User: The target is a FAS1-like dehydratase domain-containing protein from Eubacteriales. Its site combines greasy helical surfaces, an exposed strand edge and scattered charges. How can a small binder cover the hydrophobic parts while satisfying the polar ones?

Target sequence: MSDAAEITGKELASFTHTVERGKIREMALAIGDDNPLYSDPEYAGEQGYRDIIAPPTFGICIDLWSGLDFISLCRRLQLNLVKVLHGEQEYCYHGEIYPGDELKATCLLKNITDKGKMRVISLETRYYRTNELVLVARTTIIERK

Starting binder, a 78-residue minibinder: MDILAEILRWFYGLDDDFGDFDVLVIKFFDKNDNEIASRSIEAKGDPDPLPLPGEYDPPPVKRVVFFNEGLKDELGLR

Here is the predicted structure of the unmutated complex.
């Protein structure tokens, strides 16, 4: 396998995800966050938003329901699934996410670091509403040798 | 299946040892990388809803990190 410089930026997947209003409400309820920004369009309008917005935890739901799941990522990277652990998911927001948003996404291989007894694999998925970046997701996978 | 259960299974589903000590940590950061909230969910099969402080409006939160607490040393976390 190539070092990080040769494989940095390699595209692993491209997909589209449509944000569903009902899923925003389901996530807010599931995490016990009753902020009216996630459920009351009139309140959200009074706060300057064009509609309710997704809670900051919603990025993991978008990843979960996208076309690229964790097993698929591991297979494309030819990782040994019995030694793979899902370490971390990071979500950086560059804009608000609204019901009905169609997000186009590209998942890239950012880095593979060999630490002897394990490999640390870092992926990055950038989500765009049209040409506006709204969410950067980063995934860290640990493969024990 | 509720959403929290789906998230936990997505995060831990490749580890057949879905054990009592699997804890998903969620940390919330503002634009200056100050941690403004932290929550933990036990991954065993009956997760409670995750309460968030009602005082943290979405504009202050710019980055959210979900991580497997059992791997914090491997991830370089503290």
């Amino acid at each position: 396998m190539s070092d990080a410089a040769e494989i940095t930026g390699k595209e692993l997947a491209s997909f589209t995800h449509t944000v569903e209003r009902g899923k925003i409400r389901e996530m807010a309820l599931a995490i016990g966050d009753d902020n009216p920004l996630y459920s009351d369009p009139e309140y959200a309008g009074e706060q300057g938003y064009r509609d309710i917005i997704a809670p900051p935890t919603f990025g993991i739901c978008i990843d979960l329901w996208s076309g690229l799941d964790f097993i698929s990522l591991c297979r494309r990277l030819q990782l040994n699934l019995v030694k793979v652990l899902h370490g971390e998911q990071e979500y950086c927001y560059h804009g608000e996410i609204y019901p009905g948003d169609e997000l186009k996404a590209t998942c890239l291989l950012k880095n593979i670091t060999d630490k002897g007894k394990m490999r640390v694999i870092s992926l990055e998925t950038r989500y765009y509403r049209t040409n506006e970046l709204v969410l950067v997701a980063r995934t860290t996978i640990i493969e024990r040798k | 299946m509720d959403i929290l259960a789906e998230i936990l299974r997505w995060f831990y589903g490749l580890d057949d040892d879905f054990g009592d000590f699997d804890v998903l940590v969620i940390k919330f950061f503002d634009k200056n990388d100050n941690e403004i909230a932290s929550r933990s969910i036990e991954a065993k099969g009956d997760p409670d809803p995750l309460p968030l402080p009602g005082e943290y409006d979405p504009p202050p939160v710019k980055r959210v990190v979900f991580f497997n607490e059992g791997l914090k040393d491997e991830l370089g976390l503290r």

Reply: The starting binder lays its first helix against target M27, I60 and L64, and pairs its third strand with the target's backbone between G87 and Y93. All structures and binding effects here are computed, not measured. Each trial mutates the binder and is compared with the working design, the best one so far.

User: Loop residue L50 only grazes target I31 and G32. Would L50Y be expected to raise or lower binding?

Reply: Neither, most likely, so it is not kept. Tyrosine grazes the same residues, and its larger ring seems to find little more to cover.

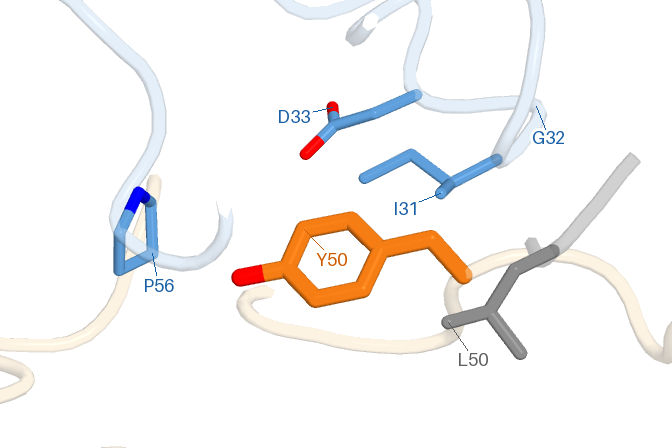
L50Y near target I31, G32, D33 and P56, with the old binder overlaid on the new pose; close-ups show the old side chain gray, the new orange and target residues blue. Here and below, any dashes link polar atoms that lie close in one sampled model; some don't hold up in repeat predictions, and the text doesn't count them.

User: Loop residue E74 rests on target M118 and forms a salt bridge with R144. Does L50Y+E74M tighten or loosen the modelled complex?

Reply: Neither, and the pair is set aside. Y50 brushes target I31, while M74 lies against M118 and I142. Added hydrophobic contact may offset the lost salt bridge.

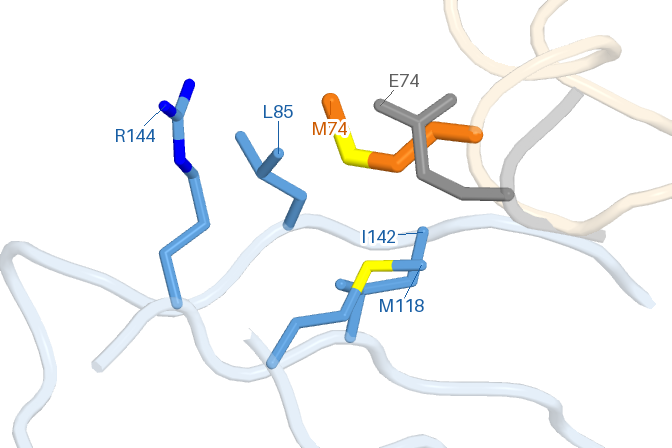
E74M with target L85, M118, I142 and R144.

User: D15, in the loop after the first helix, touches target L85. Does D15Y make a better or worse predicted binder?

Reply: A comparable one, so D15 stays. Tyrosine contacts target V84 and L85 and hydrogen-bonds to the V84 backbone, but these contacts bring no evident gain.

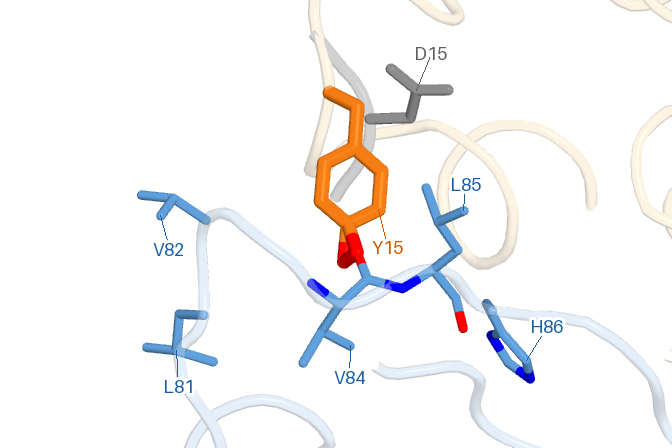
D15Y with target L81, V82, V84, L85 and H86.

User: Besides D15 on target L85, there is loop residue L77, which skims target E88. Does D15E+L77F weaken predicted binding?

Reply: No, it looks unaffected, and neither mutation is kept. E15 has no lasting target contact, while F77 settles against E88. The changes may cancel, or both may matter little.

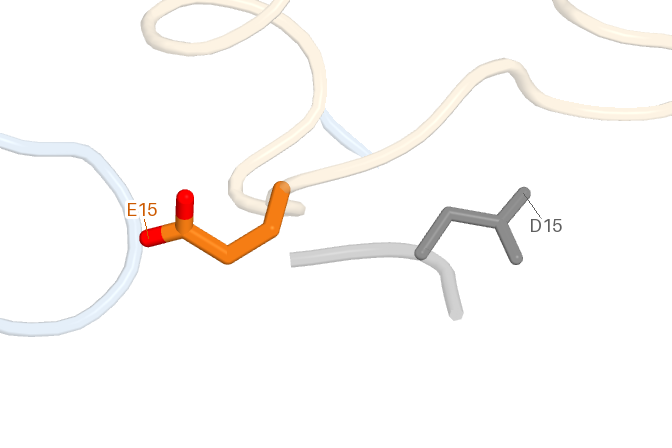
D15E, with the old binder overlaid on the new pose and no target residue close enough to draw.

User: K62, in the third strand, pairs backbone to backbone with target Y93. Should K62Q raise or lower binding?

Reply: It would likely leave binding unchanged, so K62 stays. Glutamine preserves the pairing and adds a hydrogen bond to the Y93 backbone. Main-chain pairing probably explains the tolerance, since either residue can supply it.

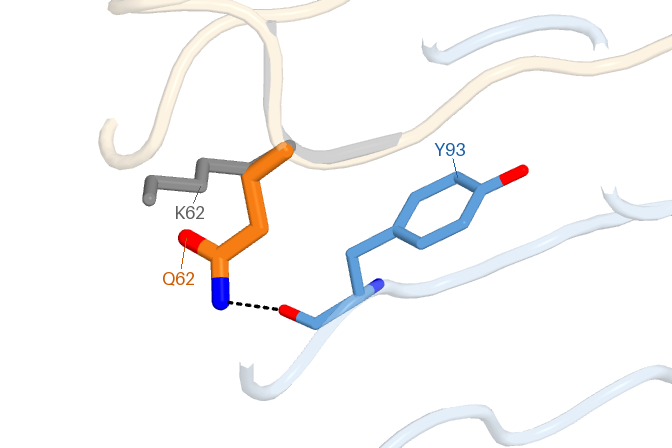
K62Q beside target Y93.

User: Strand residue R63 lies on target E90 and C92, with a salt bridge to E90, and E74 contacts target M118 and R144. Does R63I+E74A tighten or loosen the model's complex?

Reply: Neither, and it is not adopted. The pose shifts: I63 meets target P56 and T57 and pairs with the Y91 backbone, while A74 loses steady contact. Binder G54 gains hydrogen bonds to target D33 and N35. The rearrangement may compensate for the missing salt bridges.

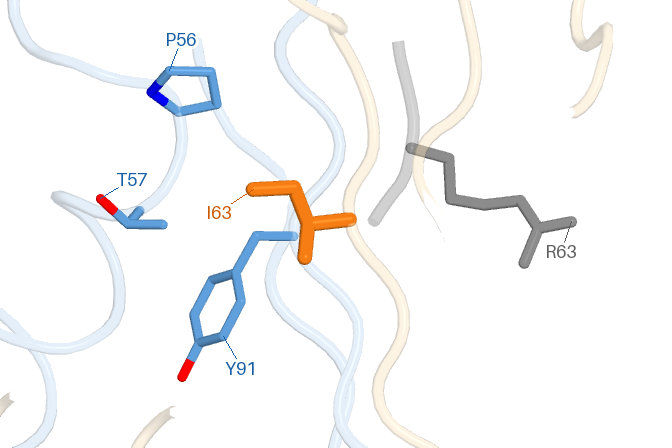
R63I with target P56, T57 and Y91, the old binder overlaid on the new pose.

User: Back to L50, at the fringe of target I31 and G32. Is the binder predicted to be better or worse with L50V?

Reply: About the same, so it is passed over. The shorter valine makes no steady contact, suggesting that leucine's light touch contributes little.

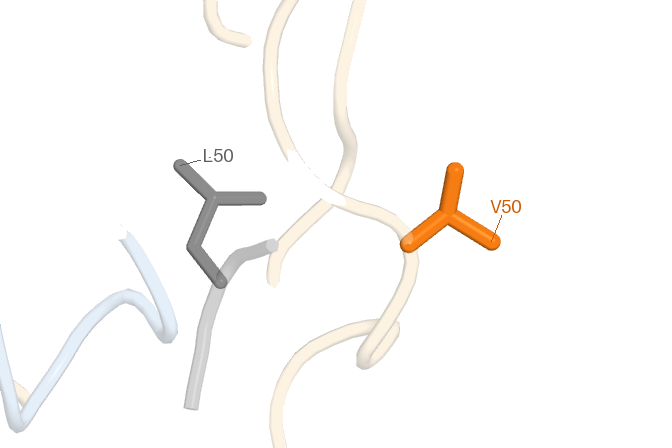
L50V, with the old binder overlaid on the new pose and no target residue within drawing range.

User: Does L50E, replacing that same light touch with a charge, weaken binding in the model?

Reply: No, binding looks unaffected, and L50 remains. Glutamate also stays clear of the target. Aromatic, small and acidic replacements all fare alike, as one would expect at an exposed position.

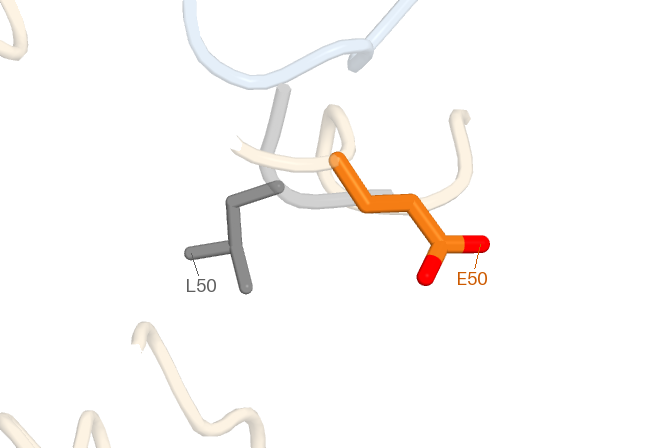
L50E, with the old binder overlaid on the new pose and no target residue near enough to show.

User: L77 only skims target E88. Would L77Y be expected to raise or lower binding?

Reply: Raise it, most likely, and L77Y enters the working design. Tyrosine both rests against E88 and hydrogen-bonds to it, and binder F11 gains a backbone hydrogen bond to target H86. A hydroxyl suits a carboxylate, and phenylalanine brought no gain here, so the hydroxyl probably matters, though that earlier trial also included D15E.

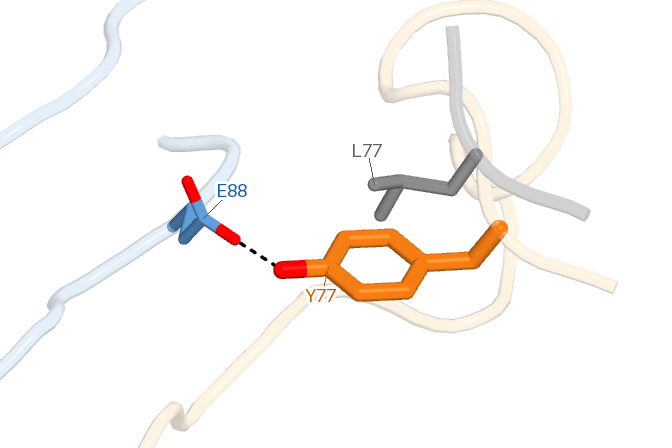
L77Y beside target E88.

User: In the loops, G54 has no steady target contact, and L75 sits on target G87, E88 and T140. Does G54H+L75Y tighten or loosen the computed complex?

Reply: It loosens it, so both are dropped. H54 makes a backbone hydrogen bond with target N35, while Y75 lies on L85, M118 and R144 instead of leucine's patch. Binder L14 also loses target F70 and I71. The ring may fit poorly, but this trial cannot separate the mutations.

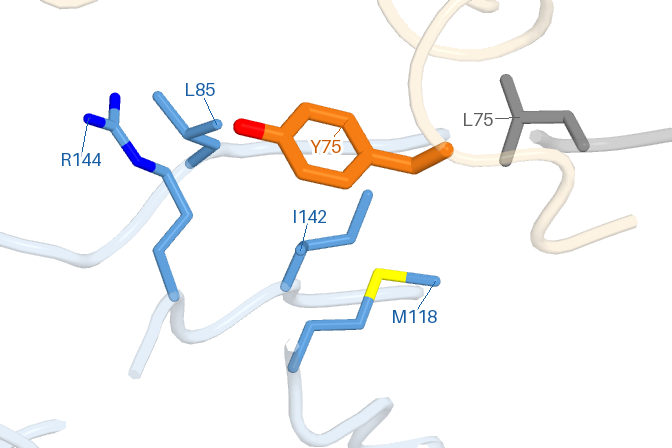
L75Y with target L85, M118, I142 and R144, the old binder overlaid on the new pose.

User: I3, in the first helix, contacts target E26, M27 and W65, while G54 holds nothing steadily. Does I3L+G54H give a better or worse predicted binder?

Reply: A better one, and both join L77Y in the working design. L3 keeps those contacts and adds target A30. H54 has no steady partner, though nearby binder L52 gains a backbone hydrogen bond to target D33. Leucine may fit the patch and suit the helix better, or histidine may reshape the loop; neither is tested alone.

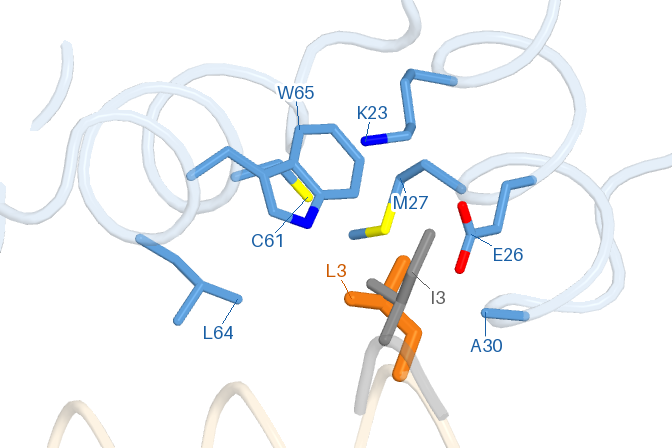
I3L among target K23, E26, M27, A30, C61, L64 and W65.

User: Helix residue E6 now just brushes target L64, and L75 covers target G87, E88 and T140. Does E6R+L75Y weaken predicted binding?

Reply: Yes, and the pair is discarded. R6 only brushes target L64 and W65, while Y75 trades leucine's patch for M118. That displacement is a plausible cause, although E6R may contribute.

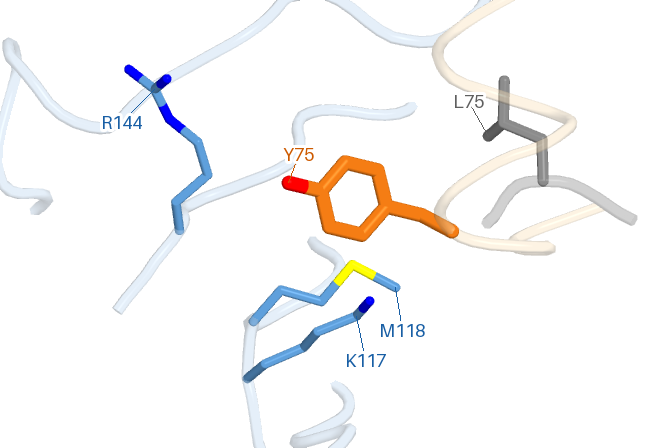
L75Y with target K117, M118 and R144, the old binder overlaid on the new pose.

User: Helix residue W10 nestles among target I60, D63, L64, L68, F70, H86 and Q89 and hydrogen-bonds to the L68 backbone. With L75 on its usual patch, should W10F+L75Y raise or lower binding?

Reply: It is predicted to lower it sharply, so neither is kept. F10 retains only target I60 and L64, and Y75 moves to M118 and R144. Binder L14 loses target I71 and C74. Disturbing two anchoring regions together may explain the size of the loss.

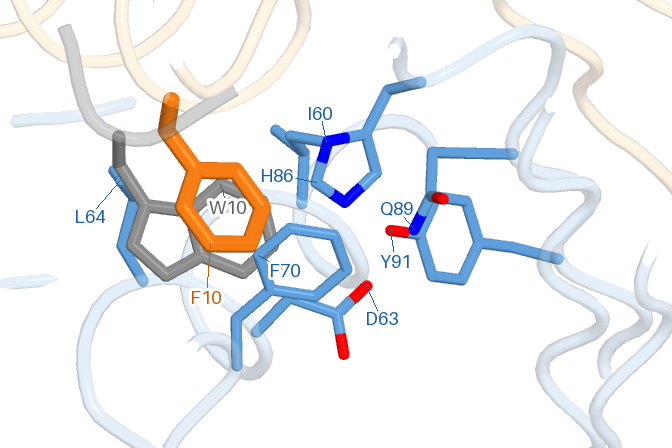
W10F among target I60, D63, L64, F70, H86, Q89 and Y91.

User: Strand residue F67 lies on target E88, and W10 fills the pocket just described. Does W10F+F67W tighten or loosen the modelled complex?

Reply: It loosens it, and the working design stands. W67 still lies on E88. F10 keeps much of the pocket but loses target L68, F70 and the hydrogen bond, making it the likelier cause.

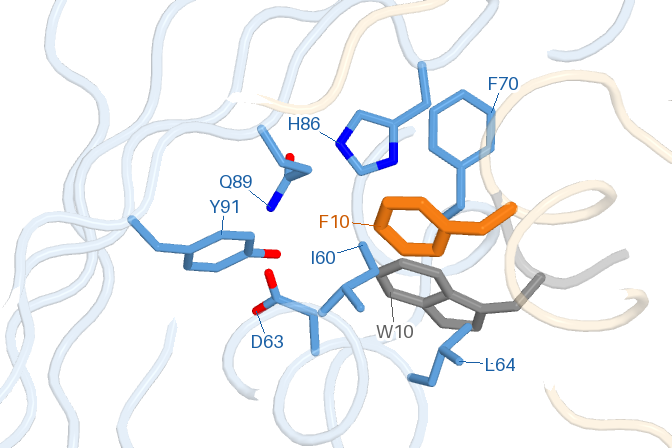
W10F with target I60, D63, L64, F70, H86, Q89 and Y91.

User: Loop residue P59 has no steady target contact, whereas L75 has target G87, E88 and T140. Is P59A+L75Y predicted to make a better or worse binder?

Reply: A worse one, so it is left behind. A59 grazes target Y49, and Y75 again shifts to L85, M118 and R144. L75Y is never tested alone, but it accompanies a loss with every partner, suggesting the ring does not fit where leucine does.

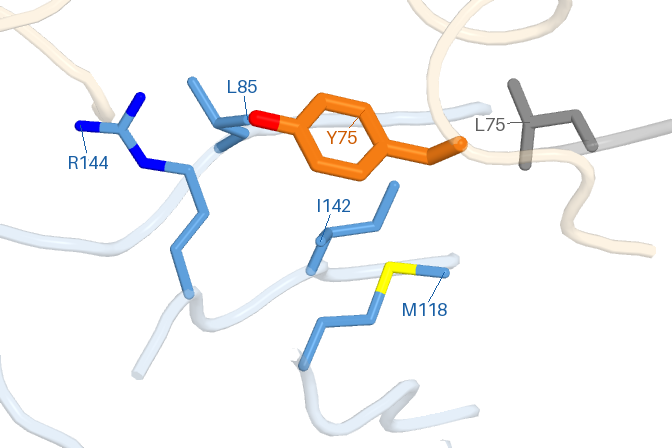
L75Y beside target L85, M118, I142 and R144, the old binder overlaid on the new pose.

User: Does W10F alone, in the pocket reaching from target I60 to the L68 backbone, weaken predicted binding?

Reply: Yes, so W10 stays. Phenylalanine touches target I60, L64, H86 and Q89 but loses D63, L68 and F70. It is smaller and lacks the indole NH, so poorer filling and the missing hydrogen bond probably both count. The loss is smaller than with W10F+L75Y, further implicating L75Y.

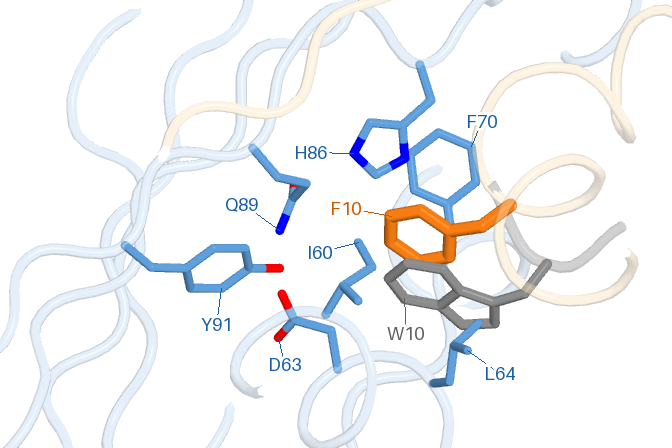
W10F alone, with target I60, D63, L64, F70, H86, Q89 and Y91.

User: Binder P60 sits in a loop without steady target contact. Would P60D be expected to raise or lower binding?

Reply: Neither, most likely, and it is not retained. Aspartate finds no partner either. Nearby loop contacts reshuffle, with binder P58 gaining target N35 and Y38 and binder L52 losing D33 and P56, perhaps an even trade.

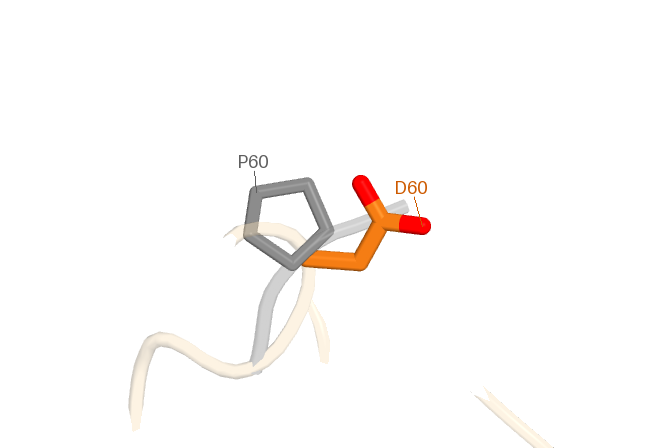
P60D, with no target residue close enough to draw.

User: Neither R9 in the first helix nor F29 in the first strand steadily touches the target. Does R9A+F29Y tighten or loosen the computed complex?

Reply: Neither, so the working design is unchanged. Both replacements remain off the interface, which probably explains the indifference.

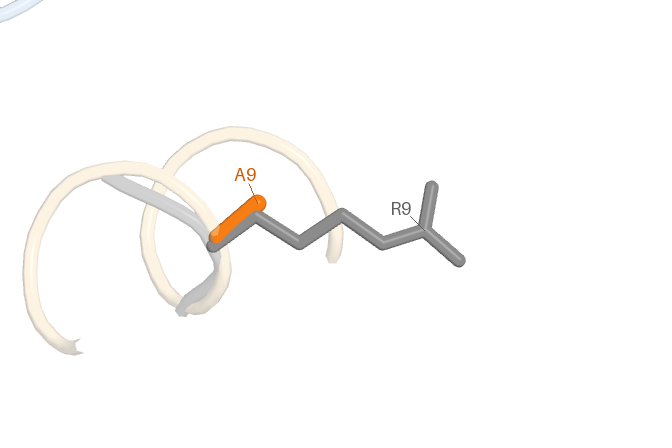
R9A, with no target residue within drawing range.

User: L3 contacts target E26, M27, A30 and W65, and K62 both rests on target Y93 and hydrogen-bonds to its backbone. Does L3E+K62Q make a better or worse predicted binder?

Reply: A worse one, and it is not kept. Q62 preserves the hydrogen bonds and touches target C92. E3 loses A30 and W65 and brings its negative charge close to target E26. Since K62Q was neutral in the starting design, repulsion and lost hydrophobic contact at position 3 are the likelier explanation.

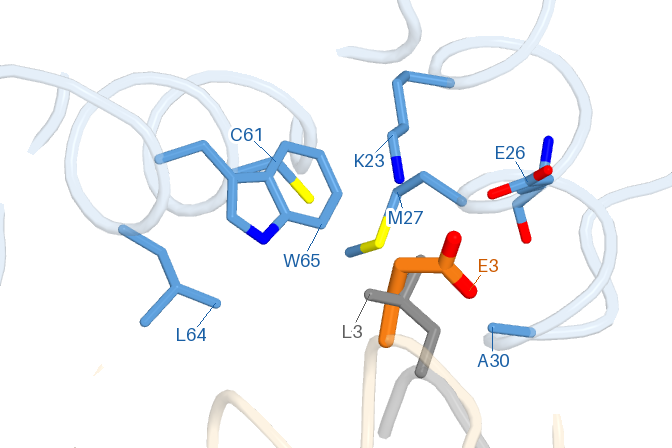
L3E among target K23, E26, M27, A30, C61, L64 and W65.

User: Which design comes out best overall?

Reply: The one carrying I3L+G54H+L77Y. It is predicted to bind better than the start, and its interface is modelled with confidence.

Final sequence: MDLLAEILRWFYGLDDDFGDFDVLVIKFFDKNDNEIASRSIEAKGDPDPLPLPHEYDPPPVKRVVFFNEGLKDELGYR

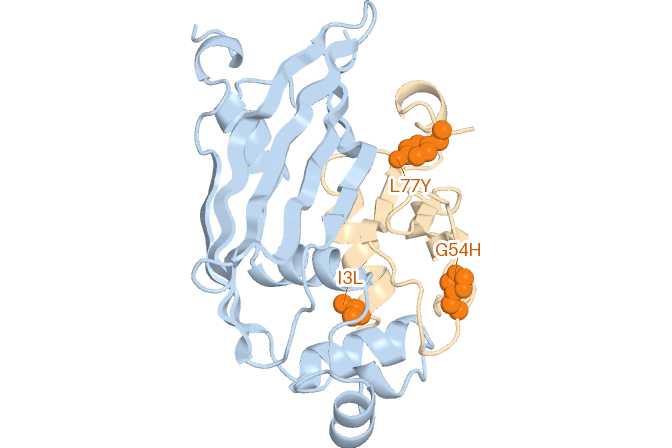
The whole final complex, with the target pale blue, the binder pale orange and the side chains that differ from the start as orange spheres.

User: What does this target want from a binder?

Reply: The predictions favor a hydrophobic helix face next to a paired strand. On the helix, they favor tryptophan at binder position 10, filling the pocket and bonding to the target's L68 backbone, and leucine at position 3, over target M27, A30 and W65. Binder I7, F11 and L14 extend that surface, while V64, F66 and N68 pair with target Y91, Q89 and G87, though none of these is tested by mutation.

Near target E88, the predictions favor a compact hydrophobic residue, leucine, at binder position 75 and a hydrogen-bonding tyrosine at 77. Binder positions 15, 50, 60 and 62 tolerate the replacements tried, and the salt bridges from R63 and E74 appear replaceable when other contacts form. The changes to avoid are shrinking W10 to phenylalanine and, judging from combined mutations, putting tyrosine at position 75 or an acid at position 3 beside target E26.